Scientist: What surface of bacteriophage lambda head decoration protein D, from Rhodospirillales, does this nanobody cover?

The target sequence is: MSQLPRVFEESFVPDKLIAGNTQIVTSNETLLSGQNLKRGAVVGKITASGKVTLSASAASDGSQTPYGVLLDDYDATAGDLANCGVLVQAEVNERALILGAGHTLASVKAAFRALGIFVKPSNPA

The starting nanobody is: QVQLVESGGGLVQPGGSLRLSCAASGFTSDIQGMAWFRQAPGKEREGVSWLNTDNGKTTYVDSVKDRFTISRHNANNTVYLQMNMLKPEDTAIYYCAAGYAYFNGNRPELYQYWGQGTQVTVSS

Modelled complex:
């Protein structure tokens, strides 16, 4: 009988990663092979190679320290993937972040504050 | 919260087969990767097989390629590892792991959730 346009609107969720009006700074990074990561993944930088990977607190190669946030979905499962967009300065929505093992929202907020990435509380829908 | 429980381990002769199961509860759509790791006595934990839960892609470490098969049964939220042509060097505790992203390398630090393990022993 009636159409439900609002169901259609609920099926599209706008980009919730960017949470403010501050200047956004991005960096092009090489995503280490073997990963399929989604927008919002918190990445660290491997000191020896300069490549990025999902940040896990138990890593020992430098990537345990959060570096930035992936801007898009990237599939590096077949090999290293160059030119991946990483937010290195922005205001980001905490609910949009995908955290690696051992990290918490608190630990990432602390690491990101010194980098110019500000993690803001989630907004109600 | 995600909880993983392995089963199906045991003692088997060389050349034999075992099927390991990993029953997952509390699984959410945010889980993107599941994997089997193993740890032999006195050795580091190593990755064996990986499954991307979004697209079903599977990968294997070279030493088990063509002998092991990872699969998932969506109806009961269980991941399997079919192990054929078993060798004494496959003897290890096998662990199921899950995480919020897909990886296909020996990087156990990247996985959020782990089972307690199931022993596989391949001996005459």
């Amino acid at each position: 009988m009636s159409q439900l346009p609002r169901v259609f609107e609920e099926s599209f969720v706008p980009d919730k990663l960017i949470a403010g009006n501050t200047q956004i700074v991005t960096s092009n990074e090489t995503l280490l092979s073997g990963q399929n990561l989604k927008r919002g993944a918190v990445v660290g930088k491997i000191t020896a190679s300069g490549k990025v990977t999902l940040s896990a607190s138990a890593a020992s190669d430098g990537s345990q320290t959060p570096y930035g946030v992936l801007l898009d979905d990237y599939d590096a499962t077949a090999g290293d993937l160059a030119n991946c967009g990483v937010l290195v300065q922005a205001e980001v929505n905490e609910r949009a972040l995908i955290l690696g093992a051992g990290h918490t929202l608190a630990s990432v907020k602390a690491a990101f504050r010194a980098l110019g990435i500000f993690v803001k509380p989630s907004n109600p829908a | 919260q995600v909880q993983l429980v392995e089963s199906g381990g045991g003692l088997v002769q060389p050349g034999g087969s075992l099927r390991l199961s990993c029953a997952a509860s509390g699984f959410t759509s945010d889980i993107q990767g599941m994997a089997w790791f193993r740890q032999a006595p006195g050795k580091e934990r190593e990755g064996v097989s990986w499954l991307n839960t979004d697209n079903g892609k599977t990968t294997y470490v070279d030493s088990v390629k063509d002998r092991f098969t990872i699969s998932r049964h969506n109806a009961n939220n269980t991941v399997y590892l079919q192990m054929n042509m078993l060798k004494p060097e496959d003897t290890a505790i096998y662990y199921c792991a899950a995480g919020y992203a897909y990886f296909n390398g020996n990087r156990p630090e990247l996985y959020q959730y782990w089972g307690q393990g199931t022993q596989v022993t391949v001996s005459s």

Colleague: Mostly loops: the target's Leu32 to Lys38, Ala56, Ala58, Thr77 and Ile98 to Ala101, plus Thr53 and Leu54 on a strand. Numbering runs sequentially along each chain, not by an antibody scheme. Every structure and effect here comes from a computed prediction of the interface, not from measurement.

Scientist: Up, down, or flat: predicted binding after Tyr100→Trp, in the binder's CDR3 loop?

Colleague: Flat. Tyrosine only grazes the target's Ile98 and Leu99, and tryptophan does the same, so the larger ring finds no extra grip. The starting design remains the running best.

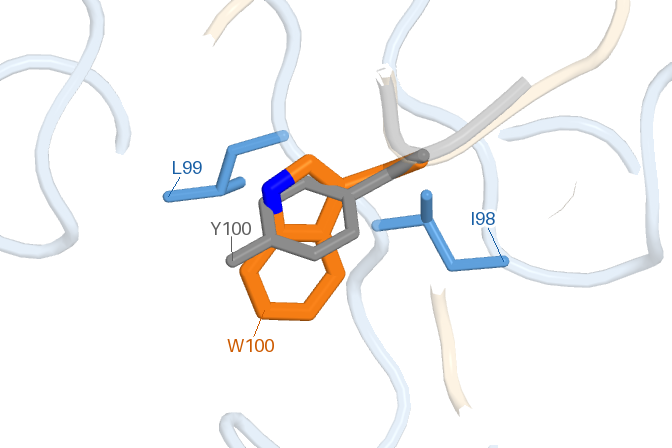
Tyr100→Trp, with the old side chain in gray, the new one in orange, and target residues Ile98 and Leu99 in blue. Dashes in these pictures mark polar contacts in a single prediction; only those that persist from model to model count as bonds in the text.

Scientist: Does Asn55→Asp, in CDR2, raise, lower, or preserve predicted binding?

Colleague: It raises it, and the change is carried forward. Asparagine brushes the target's Asn36, whereas aspartate has no lasting contact, and the binder's Gln112 loses a hydrogen bond to the backbone of target Leu99. The contacts don't explain the gain, though the added negative charge might suit the target's Lys38, already salt-bridged to binder Asp54.

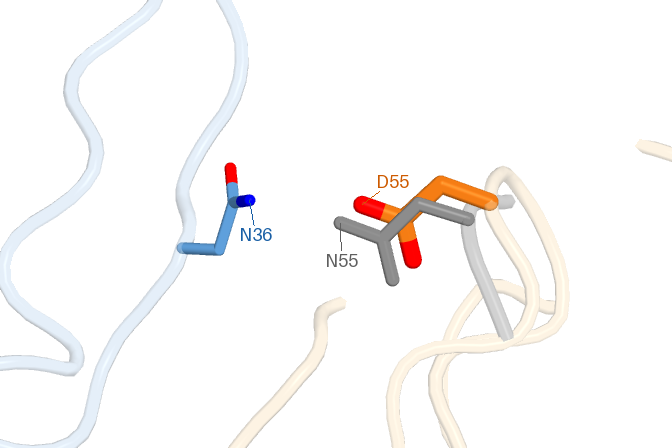
Asn55→Asp, shown with target Asn36.

Scientist: I'm deciding whether to order the Phe103→Tyr mutant, in CDR3. Is it expected to bind better or worse than the running best?

Colleague: Worse; predicted binding drops. Phenylalanine rests against the target's Gln35 and Leu54, while tyrosine lies against Gly34 and Gln35. The binder's Ala101 and Leu110 take up contact with target Leu54, but its Asn104 loses a hydrogen bond to the backbone of target Thr77. The polar hydroxyl may fit poorly beside leucine, so phenylalanine stays.

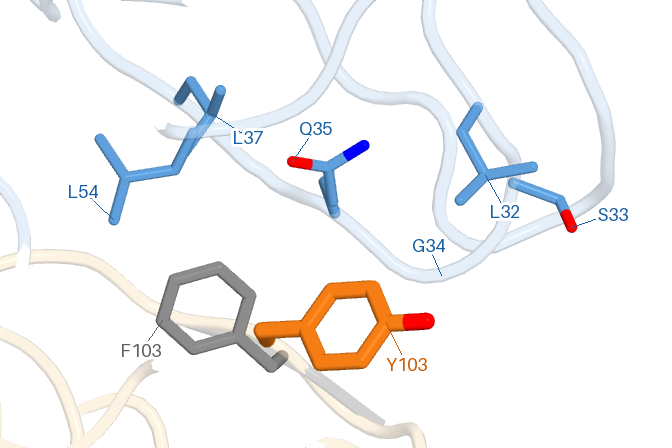
Phe103→Tyr among target residues including Gly34, Gln35, Leu37 and Leu54.

Scientist: Does Gln112→Leu, late in CDR3, help or hurt?

Colleague: It hurts predicted binding. Glutamine skims the target's Gly100, Ala101 and Gly102, and leucine settles against that alanine. Meanwhile, binder Arg107 gains a salt bridge with target Asp61 but stops packing against target Thr53. That loss may outweigh the new contacts, and glutamine is kept.

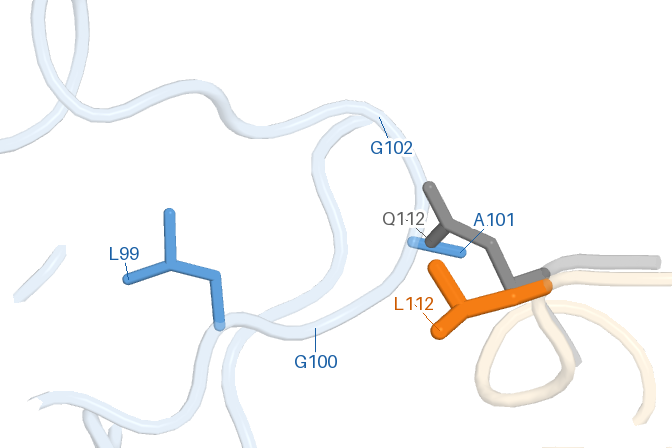
Gln112→Leu beside the target's Leu99 to Gly102.

Scientist: Does the Leu110→Pro mutant, also in CDR3, outperform the running best?

Colleague: No, it is predicted to underperform. Leucine lightly touches the target's Leu54, Ala56 and Ala101; proline reaches only the alanines. Binder Gln112 gains a hydrogen bond to the backbone of target Ala101, but binder Arg107 again loses its packing against target Thr53. Proline's constrained backbone may reshape the loop unfavorably.

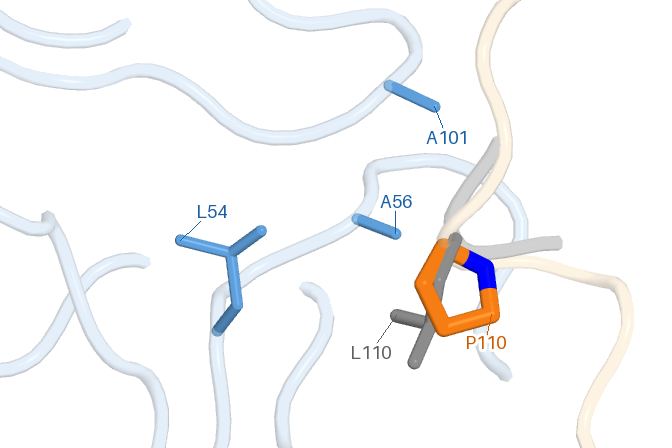
Leu110→Pro with target Leu54, Ala56 and Ala101.

Scientist: Up, down, or flat after Gly105→His, in CDR3?

Colleague: Up, in the prediction. Glycine makes no consistent contact, while histidine lies against target Gly34, although binder Glu109 slips off target Ala59. A glycine in the target leaves its backbone exposed, plausibly a good resting place for a flat ring. His105 joins Asp55 in the running best.

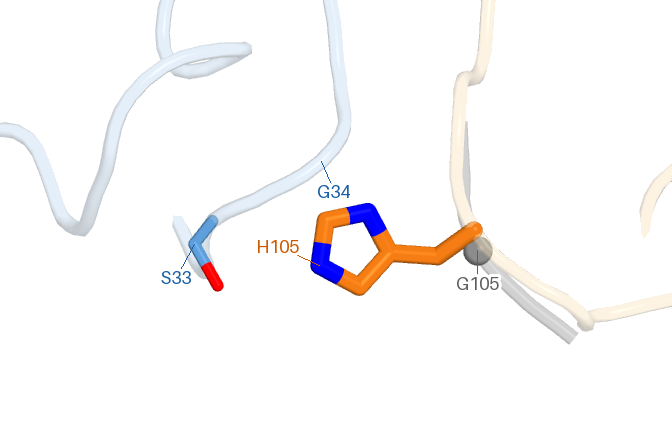
Gly105→His beside target Ser33 and Gly34.

Scientist: On this background, does Tyr100→Trp raise, lower, or preserve binding?

Colleague: It lowers modelled binding. Where tyrosine just brushes the target's Ile98 and Leu99, tryptophan now hydrogen-bonds to the Leu99 backbone and presses on target Gly100. However, binder Phe103 loses its packing against target Leu37, which may cost more. A change that is neutral on one background can be harmful on another.

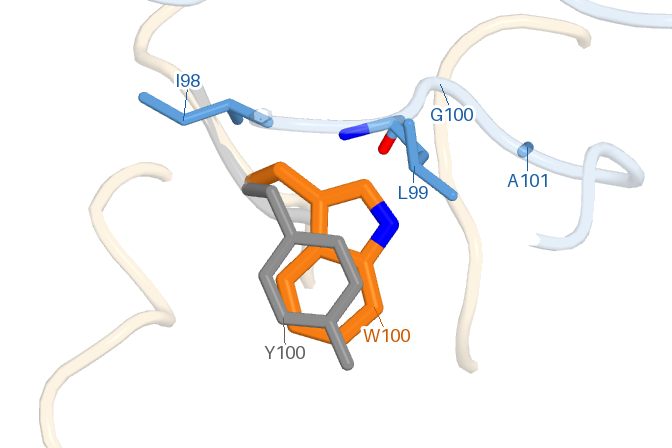
Tyr100→Trp with the target's Ile98 to Ala101.

Scientist: Suppose I order Tyr102→Ser, in CDR3. Should I expect better or worse binding than the running best?

Colleague: Far worse; predicted binding drops steeply. Tyrosine packs against the target's Asn36 and Thr77, and its backbone hydrogen-bonds to that of Asn36. The serine mutant cannot be placed reliably on the target, so its contacts are unknown. Presumably serine is too small to replace the ring.

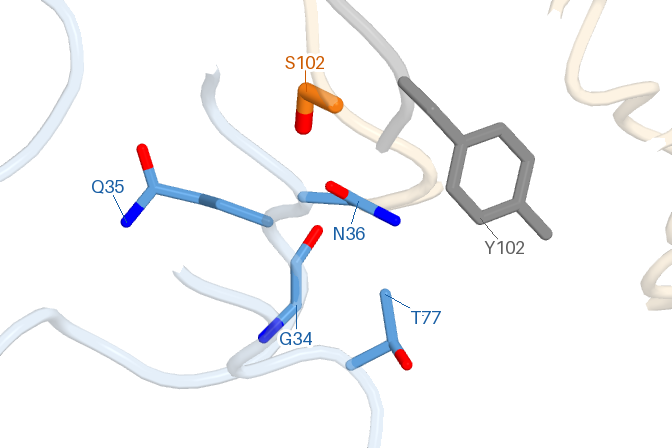
Tyr102→Ser laid onto the earlier design's pose, with target Gly34, Gln35, Asn36 and Thr77.

Scientist: Does Arg107→Asn, in CDR3, help or hurt?

Colleague: It hurts predicted binding badly. Arginine both hydrogen-bonds to and lies against target Thr53, while asparagine, probably too short, holds on to nothing. Binder Phe103 also comes away from target Leu37. New hydrogen bonds, from binder Gln32 to target Asn36 and binder His105 to the target's Gly34 backbone, don't compensate, nor does binder Tyr100 settling against target Ile98.

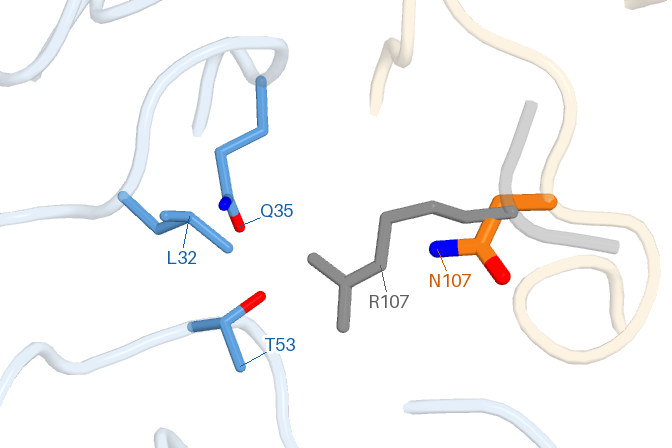
Arg107→Asn with target Leu32, Gln35 and Thr53.

Scientist: With His105 in the binder, does Phe103→Tyr outperform the running best?

Colleague: No, it is predicted to underperform, now by a wide margin. Phenylalanine here sits against the target's Gln35, Leu37 and Leu54, and tyrosine gives up Leu37. Binder Lys57 gains a hydrogen bond to target Thr77, but binder Arg107 no longer packs against target Thr53. Again, the hydroxyl seems ill-suited to this greasy patch.

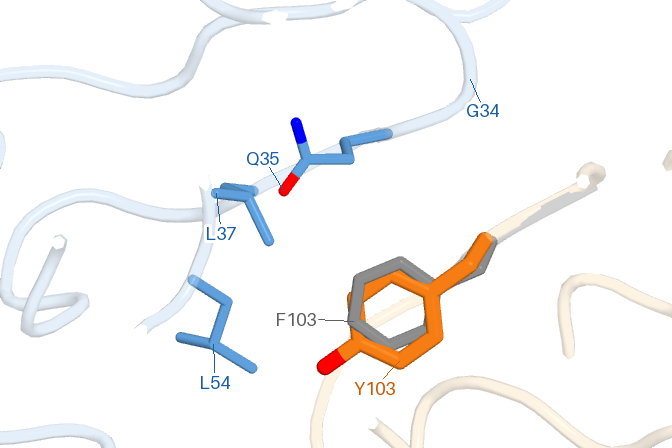
Phe103→Tyr with target Gly34, Gln35, Leu37 and Leu54.

Scientist: Up, down, or flat: binding after Tyr102→Asn?

Colleague: Sharply down, as computed. Asparagine still leans on target Asn36 but loses the backbone hydrogen bond and the contact with target Thr77. Binder Tyr100 picks up target Ile98, while binder Phe103 lets go of target Leu37 and Leu54. The ring at binder position 102 may therefore help position its neighbor.

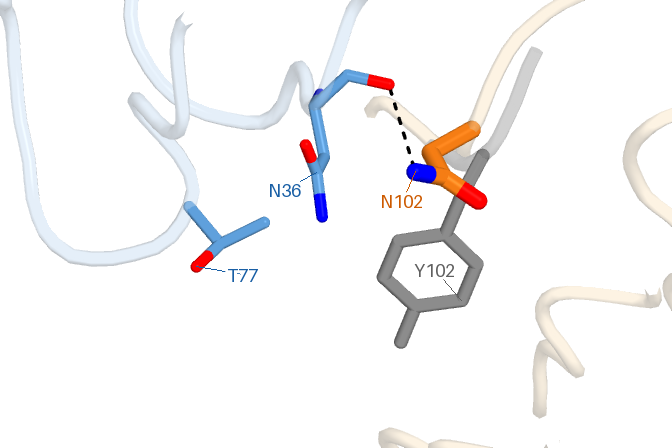
Tyr102→Asn with target Asn36 and Thr77.

Scientist: Does Gly99→Ser, near the start of CDR3, raise, lower, or preserve binding?

Colleague: It raises predicted binding, and Ser99 joins Asp55 and His105 in the running best. Glycine has no stable contact, and serine only grazes target Leu54, which hardly explains the gain. Serine is less flexible than glycine, so it might steady the loop.

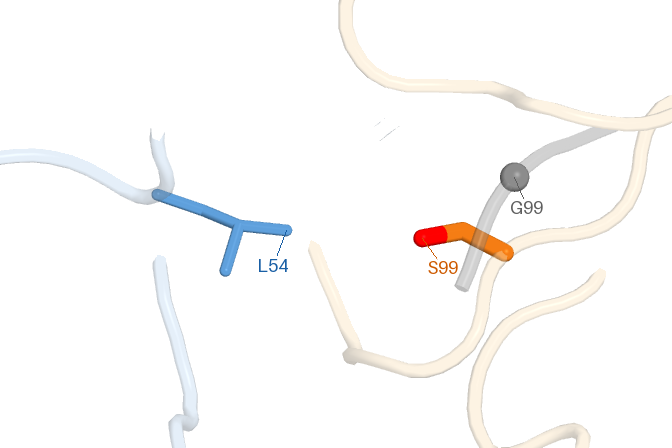
Gly99→Ser near target Leu54.

Scientist: If I order Tyr102→Arg, is it likely to bind better or worse than the running best?

Colleague: Much worse, by prediction. Tyrosine holds the target's Asn36 and Thr77, whereas the arginine mutant has no trustworthy arrangement from which to read contacts. A flexible, charged chain seems a poor substitute for the ring, perhaps especially near the target's positive Lys38.

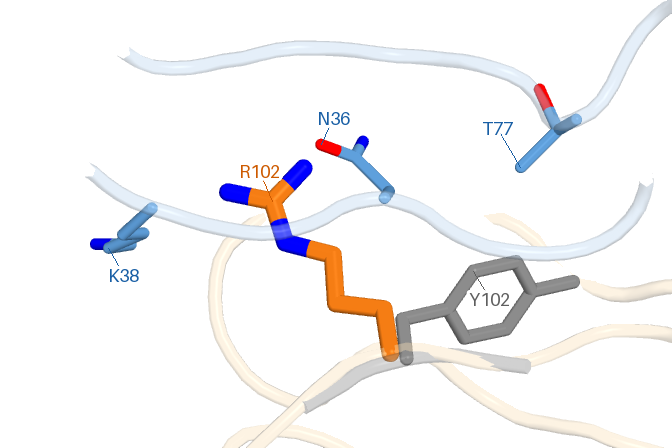
Tyr102→Arg with target Asn36, Lys38 and Thr77.

Scientist: Does Tyr102→Trp help or hurt?

Colleague: It hurts modelled binding severely. Yet tryptophan keeps tyrosine's backbone hydrogen bond to target Asn36 and its packing against Asn36 and Thr77. Only binder Neighbor Asn104 loses anything, its packing against target Gly34, so the contacts don't explain so large a drop. The site may need tyrosine's particular size and shape.

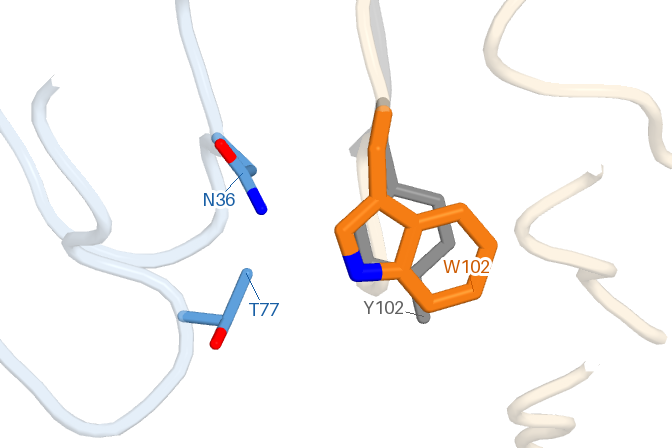
Tyr102→Trp with target Asn36 and Thr77.

Scientist: Does the Phe103→Val mutant outperform the running best?

Colleague: No, its expected binding is weaker. Phenylalanine spans the target's Gln35, Leu37 and Leu54, while valine merely brushes Gly34. Valine is hydrophobic too, but apparently lacks the reach.

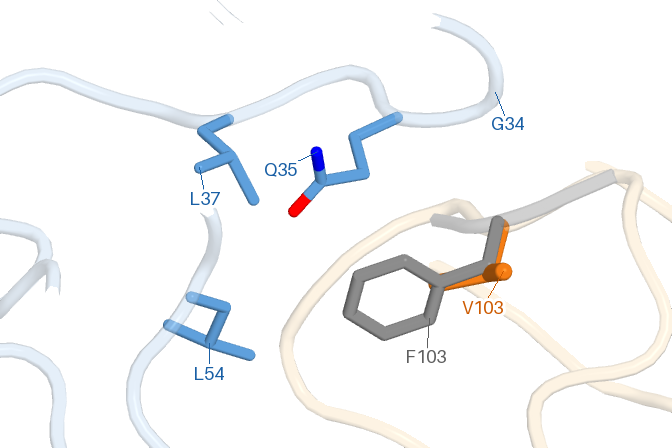
Phe103→Val with target Gly34, Gln35, Leu37 and Leu54.

Scientist: Which design comes out best overall?

Colleague: The one carrying Asn55→Asp + Gly99→Ser + Gly105→His. It is predicted to bind far better than the starting nanobody, with a confidently modelled interface.

Its sequence is: QVQLVESGGGLVQPGGSLRLSCAASGFTSDIQGMAWFRQAPGKEREGVSWLNTDDGKTTYVDSVKDRFTISRHNANNTVYLQMNMLKPEDTAIYYCAASYAYFNHNRPELYQYWGQGTQVTVSS

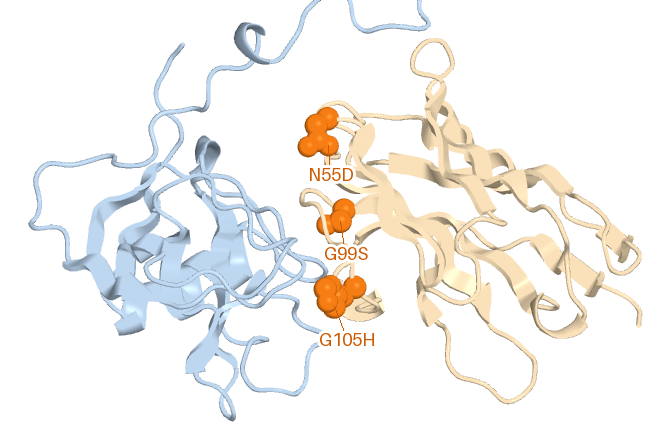
The final complex, with the target in pale blue, the binder in pale orange, and the changed side chains Asp55, Ser99 and His105 as orange spheres.

Scientist: So what does this target want from a binder?

Colleague: The predictions favor a CDR3 that pairs backbone to backbone with a target loop, binder Tyr102 with target Asn36 and binder Asn104 with target Gly34. They favor tyrosine's ring against target Asn36 and Thr77, a nonpolar phenylalanine at binder position 103 over target Leu37 and Leu54, and a long arginine at 107 reaching target Thr53. Outside CDR3, binder Gln32 and the acidic Asp54 engage target Lys38.

Around that core, they prefer a binder with aspartate at 55, serine at 99 and histidine at 105. They disfavor serine, asparagine, arginine or tryptophan at 102, tyrosine or valine at 103, asparagine at 107, proline at 110 and leucine at 112, and tryptophan at 100 is neutral at best. They also suggest avoiding new contacts that come at the cost of the packing made by the binder's Phe103 or Arg107.